Recognition of an ankyrin repeat surface by a minibinder

A surface that mixes charged and nonpolar groups poses a double problem. A partner must cover the nonpolar parts while compensating the charges for any water it displaces. The site studied here, on an ankyrin repeat domain-containing protein from Endozoicomonas, was of this kind, with arginines and carboxylates interspersed among aromatic and aliphatic side chains.

Target sequence: MAKEKGSRRRTALHIAAGNDHTEAIQTLLEIDSSVAKEKDRYGQTALHIAAANDHAKAIQKLLEIDRSLAKEKDLGDCETALHTAARWGCTKAIRKLLEIDPSLAKEKSSDAAGWTALHKAVERDQTDAIYKLLNFDPSLAREKDRSGYTALDFAEAIDHIACKELLERYTA

Starting sequence of the 75-residue minibinder: MQFNKNVKLELVAVLPDENEDLEILVYRYTWTDKKGKPHVVEEPIKARFNEEGRADALTKAAVMAALIAYRIERQ

Modelled complex:
């Protein structure tokens, strides 16, 4: 029984979240609600896993039980579940997360880069995620990362034409 | 205005992280500004210790290099 660094494992809750098994999520959290905060070896909670898999129902269930999961950050890029959804273009997850906690739209990664989910979506060329985020809050086009760059700066620097055209519609 | 300036991107170190499932990739960015002054910046990127993590870190570093070049051209 090791409690060493790097021995972190996915729990039953991570598995249930990854498979959109909302009844299992409910049951597990009724038994022990603190399991909601458990992280896998990359620092991901069940909410990150649900977001990565576009599981809006799992997201809803998790946040009904523990709203603070919305702001939990992983270890690598120090990102929330919304960043994860943006990375993978998971538009149902994006919509659900923002419906529940609108403040996530401006939440920045806690690493040196300081990216919003919109920056992450542009970096990964996720046009549908960009559209969903900007429709939710057009002012996201003006949010700056830690170095002072907007998502439009990202799109121009890396020459993502579709992303650039989309962002230009929302930049005054 | 100088449009031919380059930002050189190099992976210069791979370091262990406290979390054995992660590693630290140190990227060096080198460029010359419009006044001819050389600049060198090294930034660590924490990555998952697998092939996907390495690819993700490189993508992030490439974006950072592109942003530096973009800023130089707009000065």
């Amino acid at each position: 029984m090791a409690k060493e660094k790097g021995s972190r494992r996915r729990t039953a809750l991570h598995i249930a979240a990854g498979n959109d098994h909302t009844e299992a999520i409910q049951t597990l959290l009724e038994i022990d609600s603190s399991v909601a905060k458990e992280k896998d070896r990359y620092g991901q909670t069940a909410l990150h896993i649900a977001a990565a898999n576009d599981h809006a129902k799992a997201i809803q269930k998790l946040l009904e039980i523990d709203r603070s999961l919305a702001k939990e950050k992983d270890l690598g890029d120090c990102e929330t579940a919304l960043h994860t959804a943006a990375r993978w273009g998971c538009t149902k997850a994006i919509r659900k997360l923002l419906e529940i906690d609108p403040s996530l739209a401006k939440e920045k990664s806690s690493d040196a880069a300081g990216w919003t989910a919109l920056h992450k979506a542009v970096e990964r060329d996720q046009t549908d995620a960009i559209y969903k985020l900007l429709n939710f809050d057009p002012s996201l086009a003006r949010e700056k990362d830690r170095s002072g760059y907007t998502a439009l700066d990202f799109a121009e620097a890396i020459d993502h034409i579709a992303c650039k055209e989309l962002l230009e519609r929302y930049t005054a | 205005m100088q449009f031919n300036k380059n930002v050189k991107l190099e992976l210069v170190a791979v370091l262990p992280d406290e979390n054995e499932d992660l590693e630290i990739l140190v990227y060096r960015y080198t460029w010359t500004d419009k006044k001819g002054k050389p600049h060198v910046v090294e930034e660590p990127i924490k990555a998952r210790f697998n092939e996907e993590g390495r690819a993700d870190a490189l993508t992030k570093a490439a974006v950072m290099a592109a942003l530096i070049a973009y800023r130089i051209e707009r000065q």

All structures and binding outcomes were computed predictions, with no measured affinities behind them. The starting binder met the target mainly through its first helix, assisted by strand and loop residues. Each trial made one edit to the template, the best design up to that point, and was judged against it.

In the first trial, Leu22Ile left predicted affinity about the same. This residue, in the binder's second strand, rested against target Leu75 as either isomer, so the contact seemed indifferent to where the side chain branched.

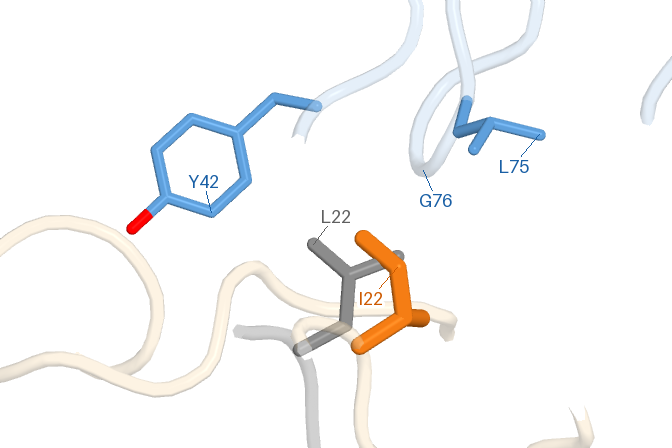
Leu22Ile, with the old side chain in gray, the new one in orange, and target Tyr42, Leu75 and Gly76 in blue. Each close-up shows one of several predicted models, with close polar atoms joined by dashes; some don't hold up in repeat predictions, and the text doesn't count them.

Asp56Gln, in the binder's first helix, decreased predicted affinity. The aspartate had formed salt bridges with target Arg87 and Arg124, whereas glutamine touched and hydrogen-bonded to Arg87 alone. Binder Glu52 also lost its salt bridge to Arg87. A neutral amide was probably a poor substitute for a carboxylate beside these positive charges.

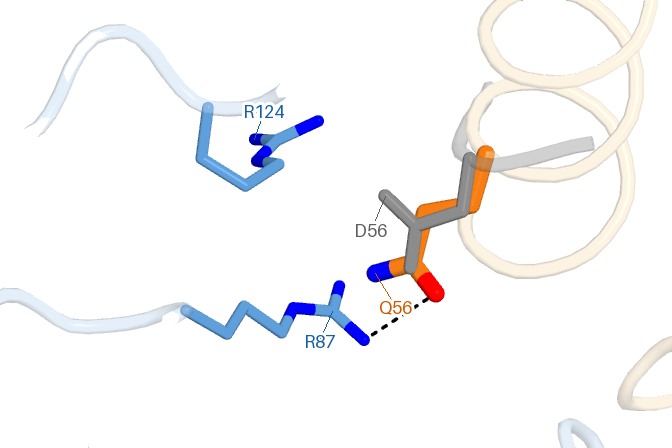
Asp56Gln with target Arg87 and Arg124.

With Leu67Val, further along that helix, predicted affinity decreased. Leucine had lain against target Tyr149, Asp153, Phe154 and Ala157, with a backbone hydrogen bond to Tyr149. Valine lost that bond and the Asp153 contact, and binder Tyr70 also parted from Asp153. The shorter side chain may have filled the space less completely.

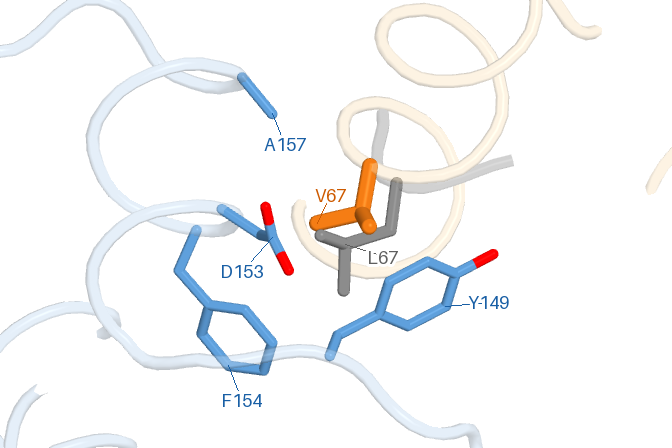
Leu67Val with target Tyr149, Asp153, Phe154 and Ala157.

The loop edit Asn19Asp lowered predicted affinity. Asparagine had only grazed target Arg41 and Leu75, and aspartate grazed just Leu75. Such faint contacts did not explain the decrease.

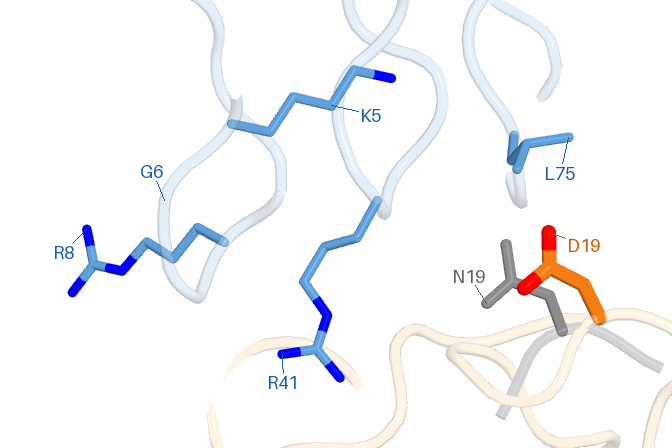
Asn19Asp with target Lys5, Gly6, Arg8, Arg41 and Leu75.

Lys60Asn brought a large decrease in predicted affinity. From the first helix, lysine had formed salt bridges with target Asp77 and Asp111 while lying against Trp115. The edited binder could not be placed reliably on the target. Short, neutral asparagine presumably lacked both the reach and the charge to serve this acidic patch.

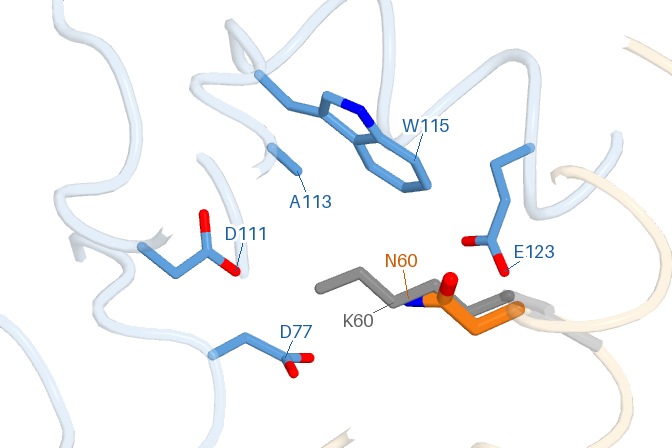
Lys60Asn with target Asp77, Asp111, Ala113, Trp115 and Glu123.

After Glu20Asp, predicted affinity was essentially unchanged. Glutamate in this binder loop had brushed target Lys5, and aspartate brushed Lys5 and Gly6. With the charge preserved, length apparently mattered little at the fringe of the interface.

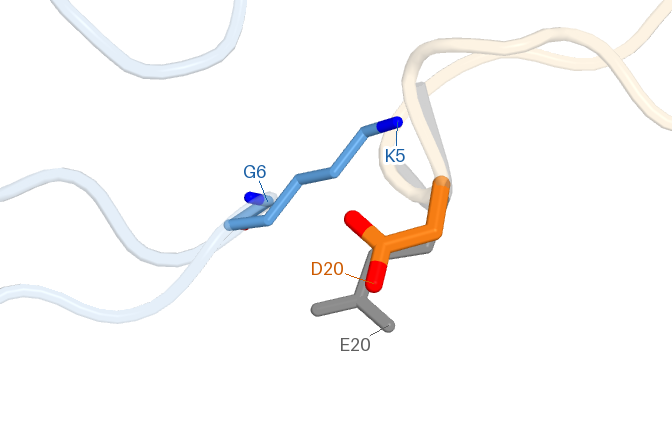
Glu20Asp with target Lys5 and Gly6.

Tyr70His made no appreciable difference to predicted affinity. Tyrosine, late in the first helix, had hydrogen-bonded to target Asp153 and Glu156 and touched Ala157. Histidine kept the Glu156 and Ala157 interactions but lost Asp153, and the backbone hydrogen bond from binder Leu67 to target Tyr149 disappeared. The lost bonds seemed to contribute little, as can happen when water is an equally good partner.

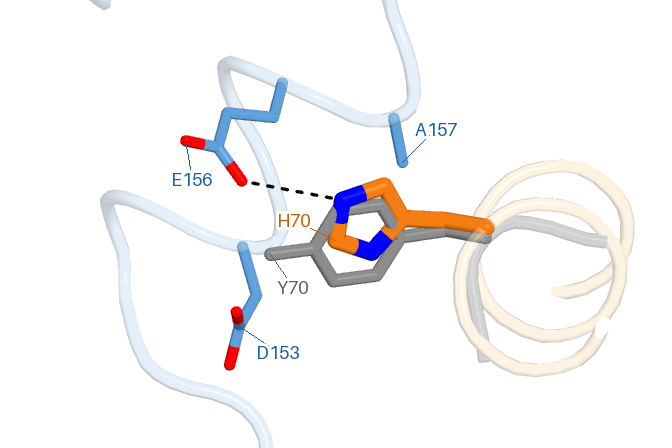
Tyr70His with target Asp153, Glu156 and Ala157.

Thr59Leu increased predicted affinity and was carried forward in the template. Threonine, in the first helix, had contacted target Glu123, while leucine reached Arg124 as well. Both target residues have methylene groups behind their charged tips, which leucine may have covered better. Its greater preference for helices could also have helped.

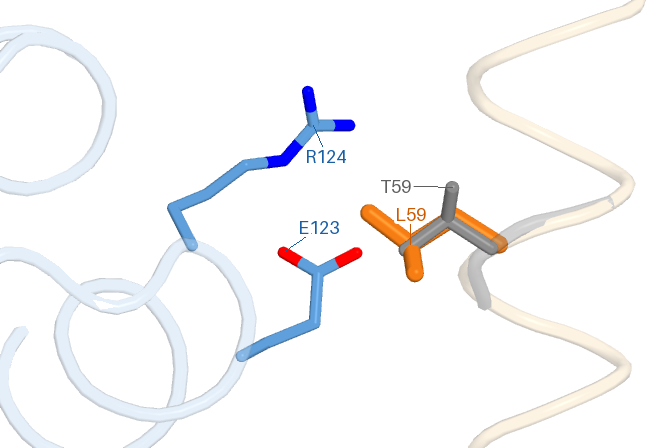
Thr59Leu with target Glu123 and Arg124.

On the new template, Gln2Leu left predicted affinity level. Glutamine, near the binder's amino terminus, had skimmed target Ala157 and Ile158, and leucine made no lasting contact. The added nonpolar surface apparently found nothing on the target to cover.

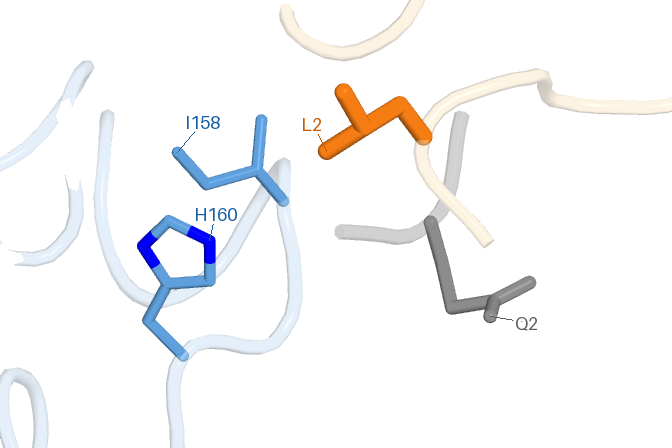
Gln2Leu with target Ile158 and His160.

Asn50Ile led to a decrease in predicted affinity. In the template, this loop asparagine hydrogen-bonded to target Tyr42. Isoleucine scarcely met that residue, and binder Arg48 lost a hydrogen bond to target Gln44. The amide probably supported a local polar arrangement that a hydrocarbon could not maintain.

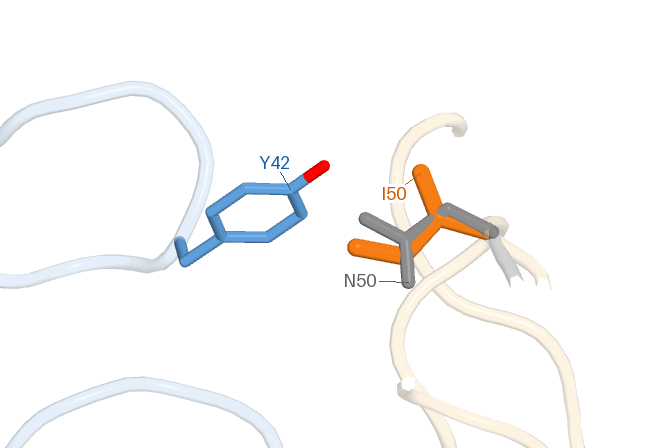
Asn50Ile with target Tyr42.

With Tyr70Val, predicted affinity held steady. Valine retained the contact with target Ala157 but gave up those with Asp153 and Glu156, including a hydrogen bond to Asp153. Elsewhere, binder Asp21 gained a salt bridge with target Arg41. That might have offset a loss, although the histidine result also suggested a tolerant position.

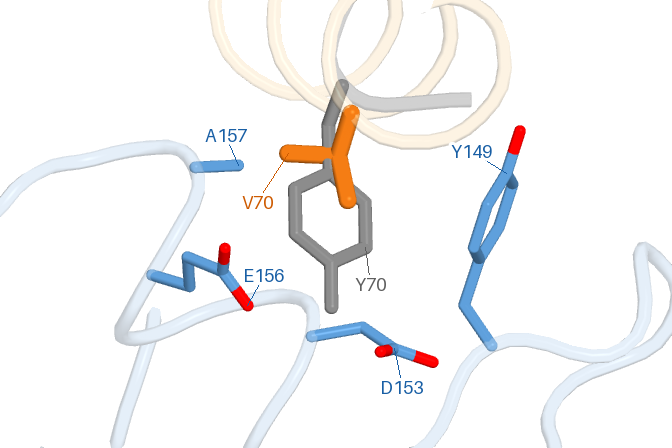
Tyr70Val with target Tyr149, Asp153, Glu156 and Ala157.

Ala66Trp reduced predicted affinity. Alanine, in the first helix, had sat against target Ala157, and tryptophan extended the contact to Ile158. Touching more of the target was no advantage here, perhaps because the bulky indole fitted awkwardly where the helix approached closely.

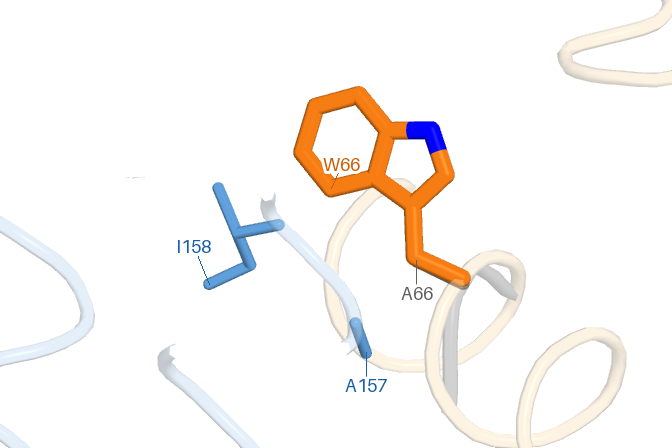
Ala66Trp with target Ala157 and Ile158.

Following Leu67Phe, predicted affinity decreased sharply. Leucine had nestled among target Tyr149, Asp153, Phe154 and Ala157, but phenylalanine gave no trustworthy bound arrangement. Despite the aromatic neighbours, its rigid ring was plausibly too large or too flat for the space.

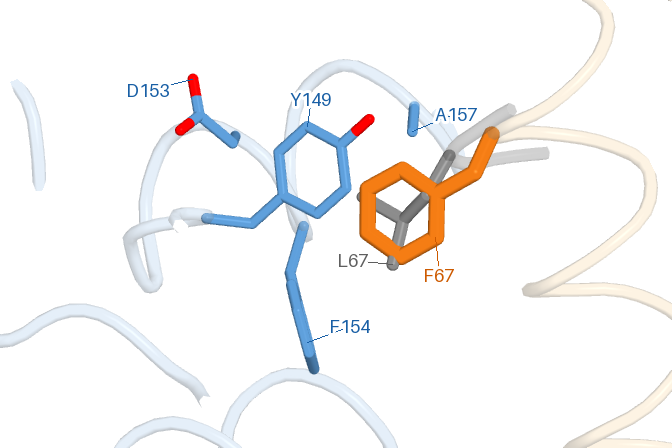
Leu67Phe with target Tyr149, Asp153, Phe154 and Ala157.

Asp56Tyr caused a large decrease in predicted affinity. Tyrosine leaned on target Arg87 and hydrogen-bonded to target Lys120, but the salt bridges to Arg87 and Arg124 were gone. Binder Leu59 also lost contact with target Glu123 and Arg124. Like glutamine, tyrosine removed the charge, and its bulk may have added to the cost by disturbing nearby packing.

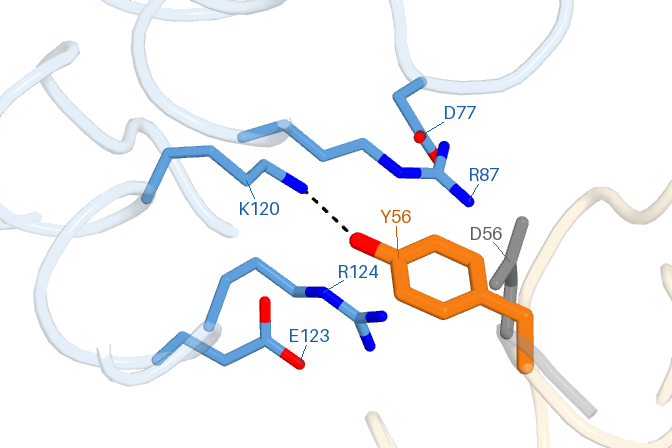
Asp56Tyr with target Asp77, Arg87, Lys120, Glu123 and Arg124.

Leu67Asn sent predicted affinity steeply down. No dependable complex emerged to compare with leucine's contacts around target Tyr149 and Phe154. Asparagine is close to leucine in size, so the likely penalty was placing a polar amide in largely nonpolar surroundings. Taken with valine and phenylalanine, it suggested that both shape and hydrophobicity mattered here.

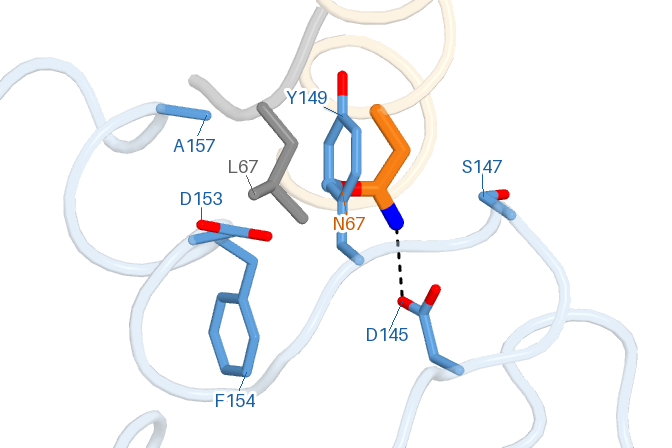
Leu67Asn with target Asp145, Ser147, Tyr149, Asp153, Phe154 and Ala157.

With Leu22Phe, predicted affinity increased, and the edit entered the template. Leucine had met only target Leu75, whereas phenylalanine spread across Tyr42, Leu75 and Gly76. Neighbouring binder Asp21 also gained a salt bridge with target Arg41. The ring probably helped by covering loop surface that neither leucine nor isoleucine had reached, though its effect could not be separated from that of the salt bridge.

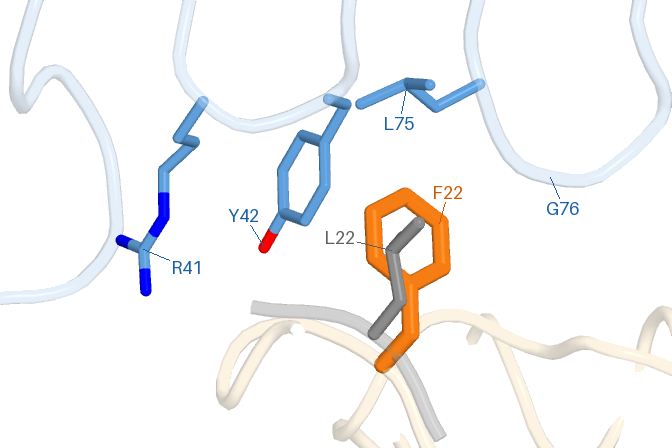
Leu22Phe with target Arg41, Tyr42, Leu75 and Gly76.

The best design overall was Leu22Phe/Thr59Leu, which had a confidently modelled interface and higher predicted affinity than the starting binder.

Final sequence: MQFNKNVKLELVAVLPDENEDFEILVYRYTWTDKKGKPHVVEEPIKARFNEEGRADALLKAAVMAALIAYRIERQ

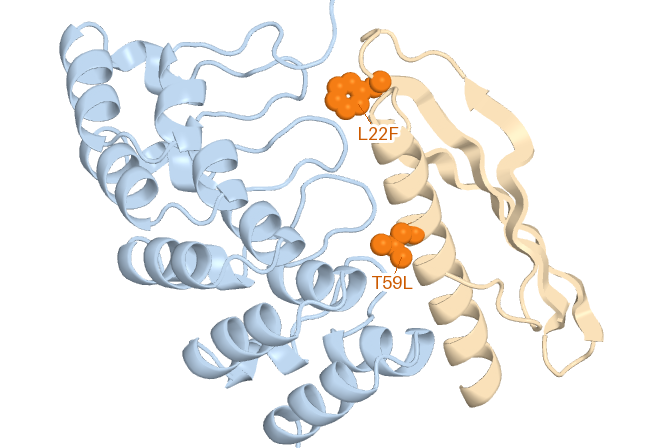
The final complex, with the target in pale blue, the binder in pale orange, and the Leu22Phe/Thr59Leu side chains as orange spheres.

The predictions favored a binder helix that matched the target's chemistry patch by patch. It needed a carboxylate at position 56 facing target Arg87 and Arg124, a long cationic side chain at 60 reaching target Asp77 and Asp111, and leucine at 67 beside target Tyr149 and Phe154. They also favored broader nonpolar contact from binder Leu59 over target Glu123 and Arg124, and from binder Phe22 over target Tyr42, Leu75 and Gly76. A small residue was preferred at binder position 66 and asparagine at 50 and, for unclear reasons, at 19, while positions 2, 20 and 70 tolerated the edits tried. The changes to avoid, by these predictions, were removing the charge from binder Asp56 or Lys60, making Leu67 smaller, larger or polar, putting great bulk at Ala66, and trading the hydrogen bond of Asn50 for a hydrocarbon.